Our target is a thioredoxin from Actinomycetes: MTDSEKSATIKVTDASFATDVLSSNKPVLVDFWATWCGPCKMVAPVLEEIATERATDLTVAKLDVDTNPETARNFQVVSIPTLILFKDGQPVKRIVGAKGKAALLRELSDVVPNLN

Our starting binder is a nanobody: QVQLQESGGGLVQAGGSLRLSCAASGSTVSDLDVGWYRQAPGKEREFVAAIFWTGTIYYRDSVKGRFTISRDNAKNTVYLQMNSLKPEDTAVYYCAASRIGEYPWWRYWGQGTQVTVSS

The site combines a helical surface of the target, including Leu22, Asn74 and Phe75, with loop residue Gln76 and a strand running from Gln90 to Arg94. The nanobody's CDR2 loop lies against the helices, CDR3 reaches the strand, and framework residues touch both. Numbering is sequential along each chain, with no antibody scheme. Every structure and binding outcome here is a prediction, with no measured affinity behind it.

## Round 1: Thr54Leu

We begin in CDR2, where Thr54 rests against target Arg73 and hydrogen-bonds to target Asn74. Leucine is predicted to be harmful. The variant cannot be placed reliably on the target, perhaps because leucine lacks the hydroxyl to make that bond.

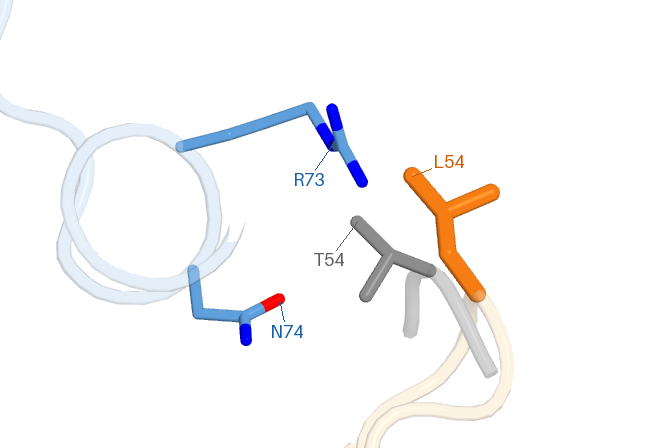
Thr54Leu beside target Arg73 and Asn74, with the old side chain gray, the new one orange and target residues blue. Each close-up shows one of several predicted models, with close polar atoms joined by dashes; the text counts only contacts that most of the models share.

## Round 2: Phe52Leu

Nearby in CDR2, Phe52 lays its ring against target Asn74 and Phe75. With leucine, predicted affinity is far lower, and no clear binding mode emerges. A branched hydrophobic group probably cannot cover this patch as a flat ring does.

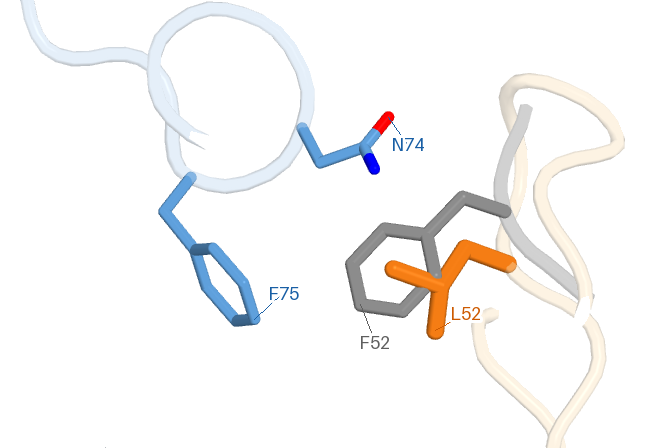
Phe52Leu with target Asn74 and Phe75.

## Round 3: Phe52Asn

What if a small polar amide replaces the ring touching target Asn74 and Phe75? Asparagine ranks far lower, and its placement is uncertain. Any hydrogen bonding it offers seems a poor exchange for the lost nonpolar surface.

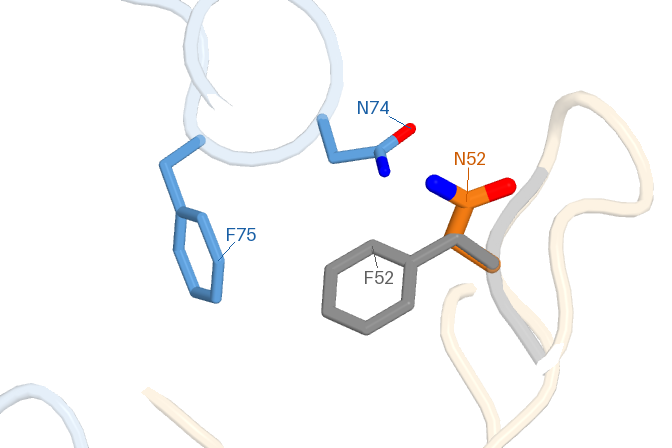
Phe52Asn laid onto the earlier design's pose, beside target Asn74 and Phe75.

## Round 4: Tyr103Leu

In CDR3, Tyr103 both leans on and hydrogen-bonds to target Arg94. Leucine is predicted to be beneficial, and this becomes our working design. Leu103 only grazes that arginine, while binder Trp106 gains contact with target Pro91. Removing the bulky ring may let the loop settle differently.

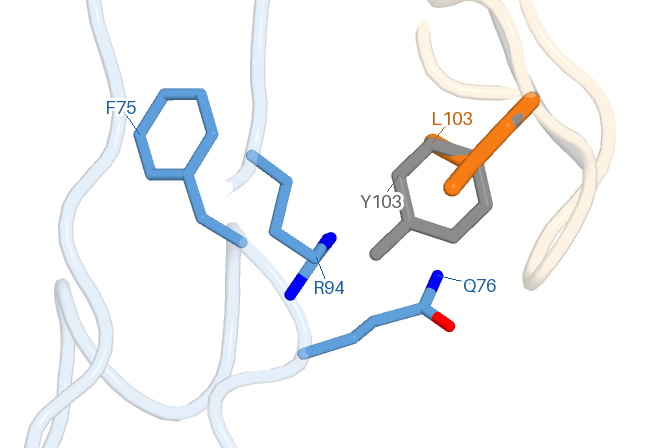
Tyr103Leu with target Phe75, Gln76 and Arg94.

## Round 5: Asp33Leu

Asp33, in CDR1, makes only a glancing contact with target Asn74. Leucine is predicted to be strongly deleterious, leaving no dependable model of the complex. So slight a contact doesn't explain this; the aspartate may help organize the binder's own loops.

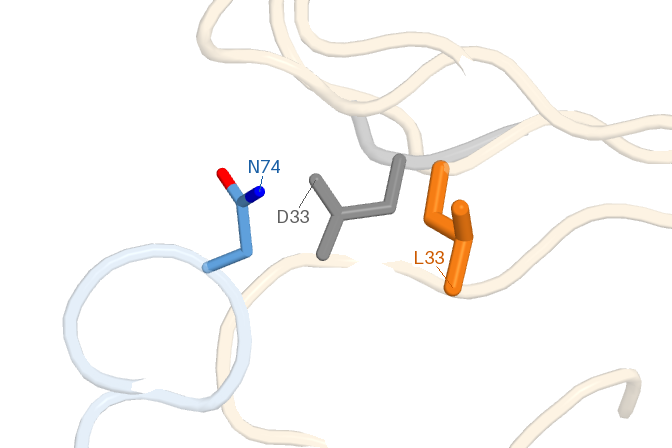
Asp33Leu beside target Asn74.

## Round 6: Tyr58Gln

Tyr58 in CDR2 sits against target Phe17, Ala18 and Leu22, and hydrogen-bonds to target Thr71 and Asn74. Glutamine is predicted to destabilize the complex greatly. Its contacts are unresolved, but it probably cannot reproduce tyrosine's broad ring and far-reaching polar tip.

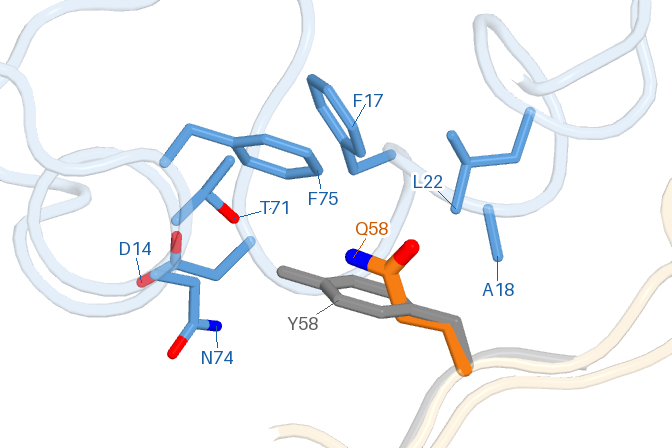
Tyr58Gln laid onto the earlier design's pose, among target Phe17, Ala18, Leu22, Thr71 and Asn74.

## Round 7: Trp105Phe

Back in CDR3, Trp105 spans target Phe75, Ile84, Pro91 and Arg94. With phenylalanine, predicted affinity is far higher, so the working design is now Tyr103Leu/Trp105Phe.

The new ring touches target Phe75, Gln76 and Pro91. Binder Phe47 gains a backbone-to-backbone hydrogen bond with target Asp88 and contact with target Gly89, and binder Tyr58 reaches target Phe75, although binder Trp106 leaves target Gln90. The smaller ring may let the whole nanobody sit more snugly.

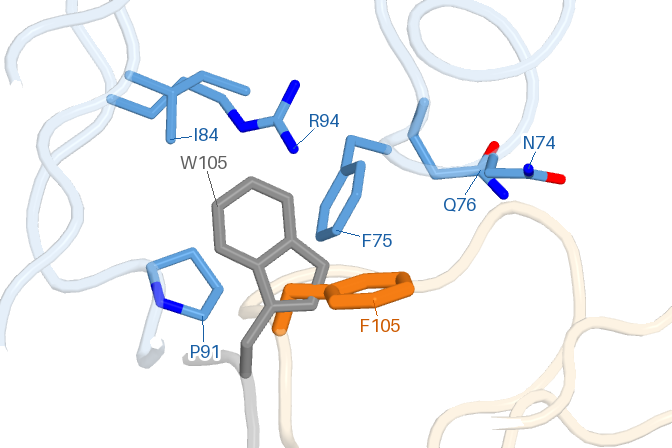
Trp105Phe among target Phe75, Gln76, Ile84, Pro91 and Arg94.

## Round 8: Ser30Gly

Ser30 in CDR1 has no lasting contact with the target. Glycine is predicted to be neutral and is not carried forward. It too stays clear of the target, which likely explains the tolerance, though binder Tyr58 loses touch with target Phe75.

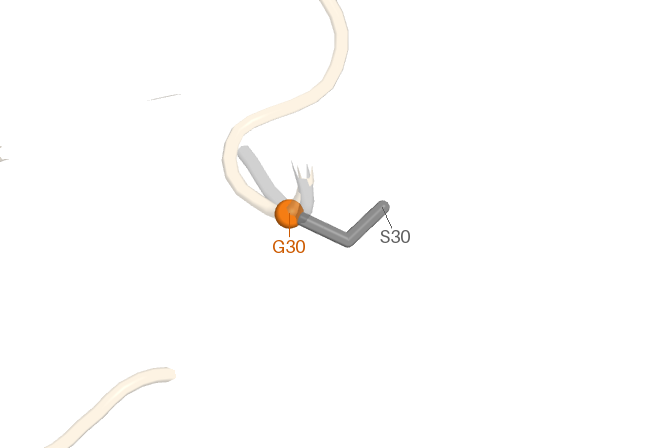
Ser30Gly, with no target residue near enough to draw.

## Round 9: Phe52His

Here histidine replaces the CDR2 phenyl ring that meets target Asn74 and Phe75. The variant ranks far below the working design and has no trustworthy bound arrangement. Being aromatic is apparently insufficient when the ring is smaller and more polar.

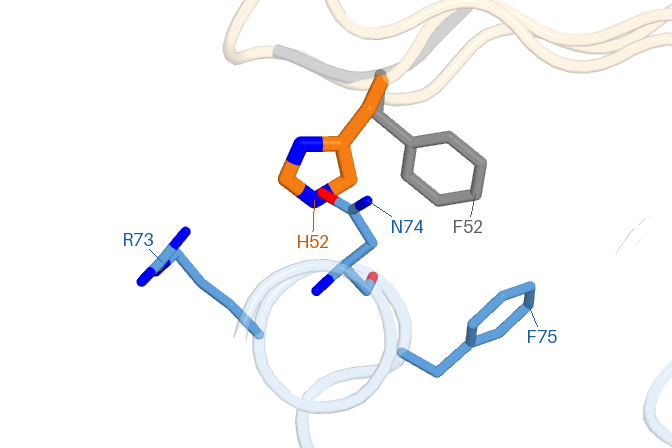
Phe52His laid onto the earlier design's pose, with target Arg73, Asn74 and Phe75.

## Round 10: Phe105Pro

Binder Phe105 currently contacts target Phe75, Gln76 and Pro91. Proline is predicted to be very harmful. Of those partners it keeps only Pro91, and the contacts that binder Phe47 and Tyr58 gained in round 7 disappear, while binder Trp106 returns to target Gln90. Proline is probably too short, and may also bend the loop.

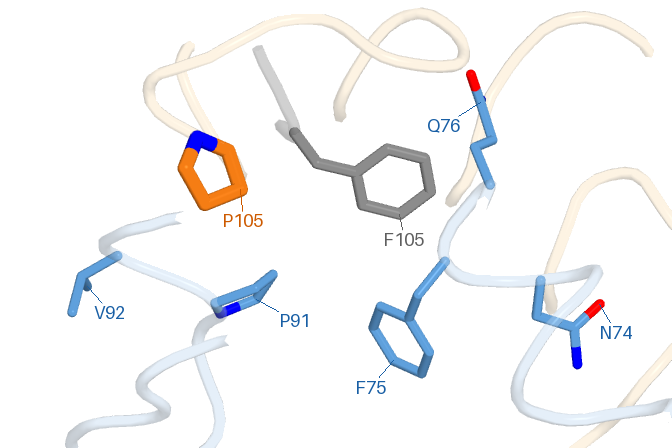
Phe105Pro with target Phe75, Gln76 and Pro91.

## Round 11: Phe52Gln

Now binder Phe52, still against target Asn74 and Phe75, becomes glutamine, a longer amide than asparagine. Predicted affinity is far lower, and the binding geometry is unclear. Extra reach seems no substitute for a flat, nonpolar face.

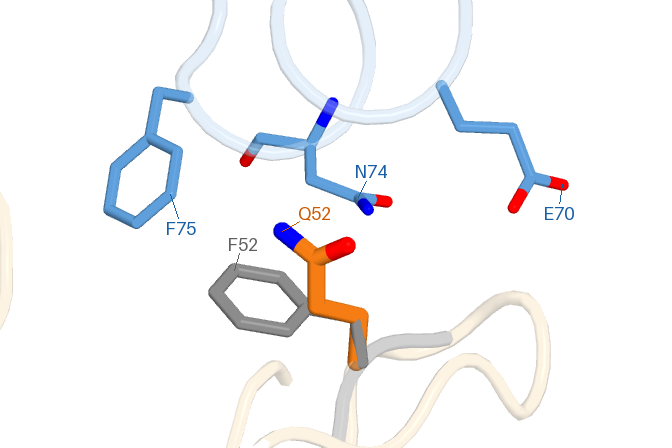
Phe52Gln laid onto the earlier design's pose, with target Glu70, Asn74 and Phe75.

## Round 12: Leu103Ala

In the working design, Leu103 of CDR3 rests on target Arg94. Trimming it to alanine is predicted to destabilize the complex severely. Ala103 finds no consistent partner, binder Phe47 loses target Asp88 and Gly89, and binder Tyr58 loses target Phe75. Binder Trp106 does regain target Gln90, but alanine itself appears to surrender a contact without supplying another.

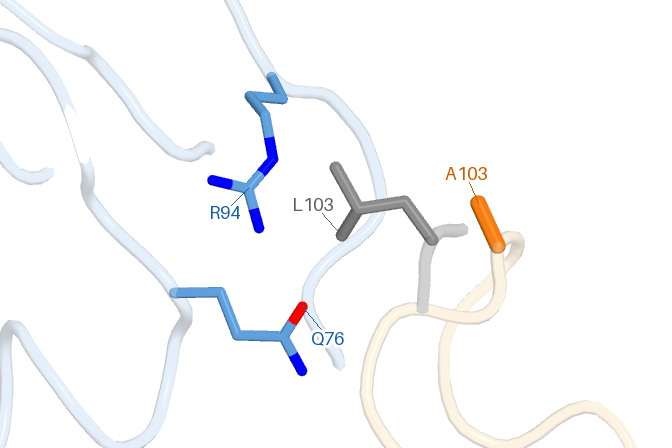
Leu103Ala with target Gln76 and Arg94.

## Round 13: Leu103Gly

Suppose we remove that side chain from target Arg94 altogether. Glycine is predicted to be helpful, and joins Phe105 in the working design.

The Gly103 backbone hydrogen-bonds to target Gln76. Binder Pro104 now covers target Phe75, while binder Phe105 shifts from target Phe75 and Gln76 to Val92 and Lys93, and binder Trp106 leaves target Pro91. Glycine probably permits a backbone shape that is difficult for alanine or leucine, which would explain why side-chain size gives no simple trend here.

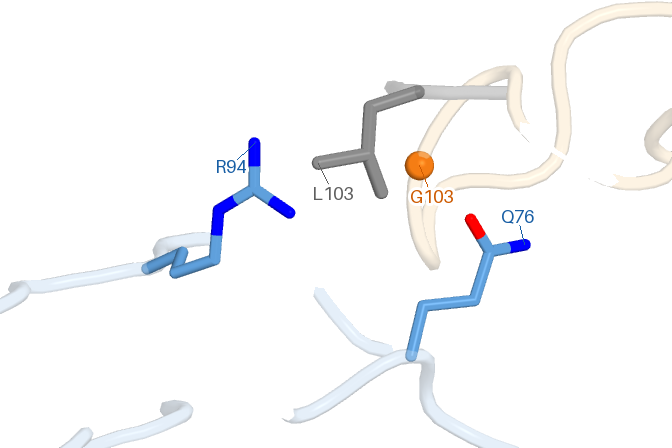
Leu103Gly with target Gln76 and Arg94.

## Round 14: Gly101Leu

Gly101, also in CDR3, just brushes target Gln76. The leucine variant ranks far lower. Its new side chain makes no sustained contact, and target Gln76 hydrogen-bonds to the backbone of binder Ile100 instead of Gly103. The added bulk may push the loop out of register.

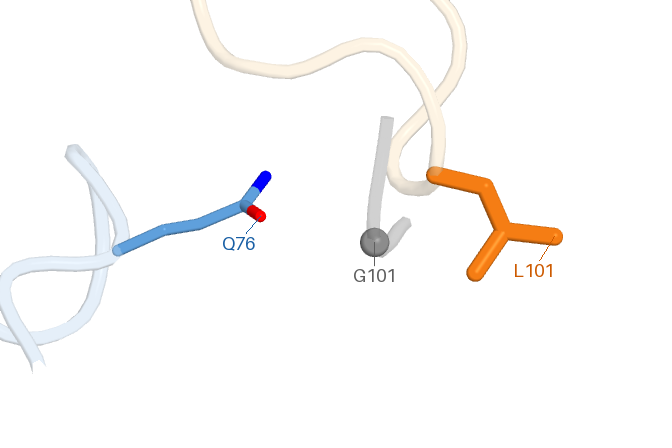
Gly101Leu beside target Gln76.

## Round 15: Phe105Pro

We revisit proline in the rearranged loop, where Phe105 lies along target Pro91, Val92, Lys93 and Arg94. The substitution is predicted to be strongly deleterious. Pro105 scarcely reaches target Pro91, although binder Pro104 moves against it. Hydrogen bonds from binder Phe47, Asp61 and Gly103 to target Asp88, Ser23 and Gln76, respectively, are lost, suggesting that the phenyl ring steadies the wider interface.

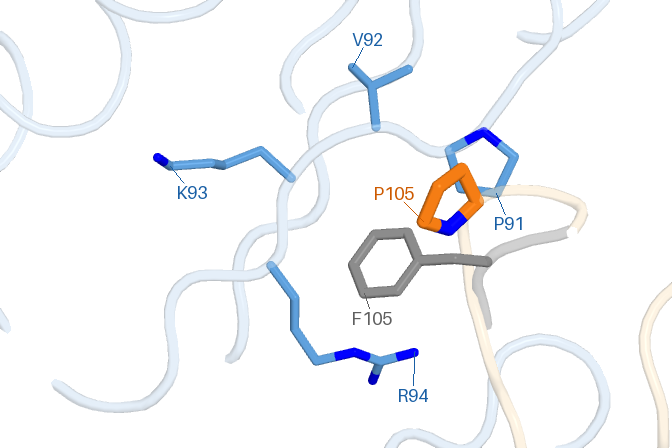
Phe105Pro with target Pro91, Val92, Lys93 and Arg94.

## Round 16: Trp53Asp

Trp53 in CDR2 lightly touches target Arg73, and aspartate would put a negative charge near that positive side chain. Predicted affinity is far lower, with no convincing placement of the binder. The contacts don't account for this; tryptophan may support the shape of CDR2.

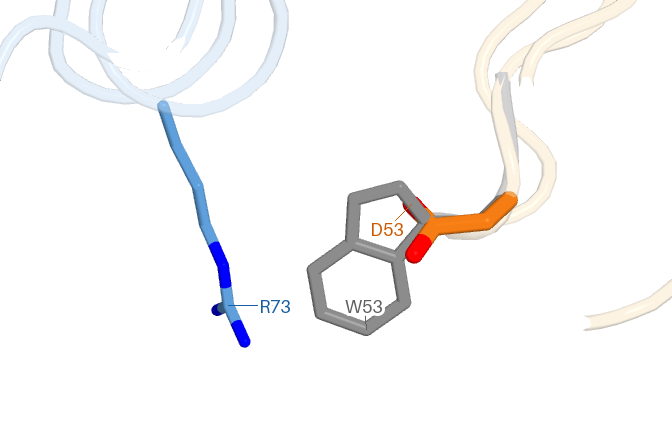
Trp53Asp laid onto the earlier design's pose, beside target Arg73.

## The resulting design

The best design overall is Tyr103Gly/Trp105Phe, which ranks far higher than the start: QVQLQESGGGLVQAGGSLRLSCAASGSTVSDLDVGWYRQAPGKEREFVAAIFWTGTIYYRDSVKGRFTISRDNAKNTVYLQMNSLKPEDTAVYYCAASRIGEGPFWRYWGQGTQVTVSS

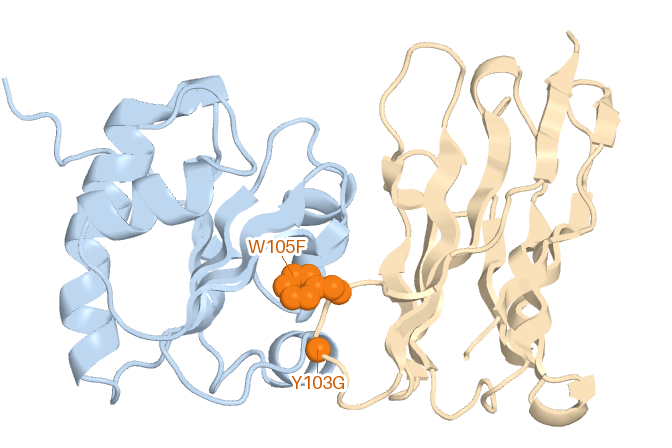
The final complex, with the target pale blue, the binder pale orange and the Tyr103Gly/Trp105Phe positions as orange spheres.

So what does this target want? On the helical side, the predictions favor keeping binder Phe52 as a nonpolar aromatic ring, Tyr58 for both packing and hydrogen bonds, and Thr54 as a small polar partner for target Asn74. Binder Thr56 and framework residues Tyr37, Phe47, Asp61 and Trp109 also form the modelled interface, though no substitution tests them.

Toward the strand, the predictions favor phenylalanine at binder position 105 over either tryptophan or proline, with glycines at 101 and 103 that likely let the backbone meet target Gln76.

They disfavor smaller or more polar replacements at binder position 52, glutamine at 58, leucine at 54 or 101, and alanine at 103. They also favor keeping binder Asp33 and Trp53, since even a residue that hardly touches the target can be costly to replace.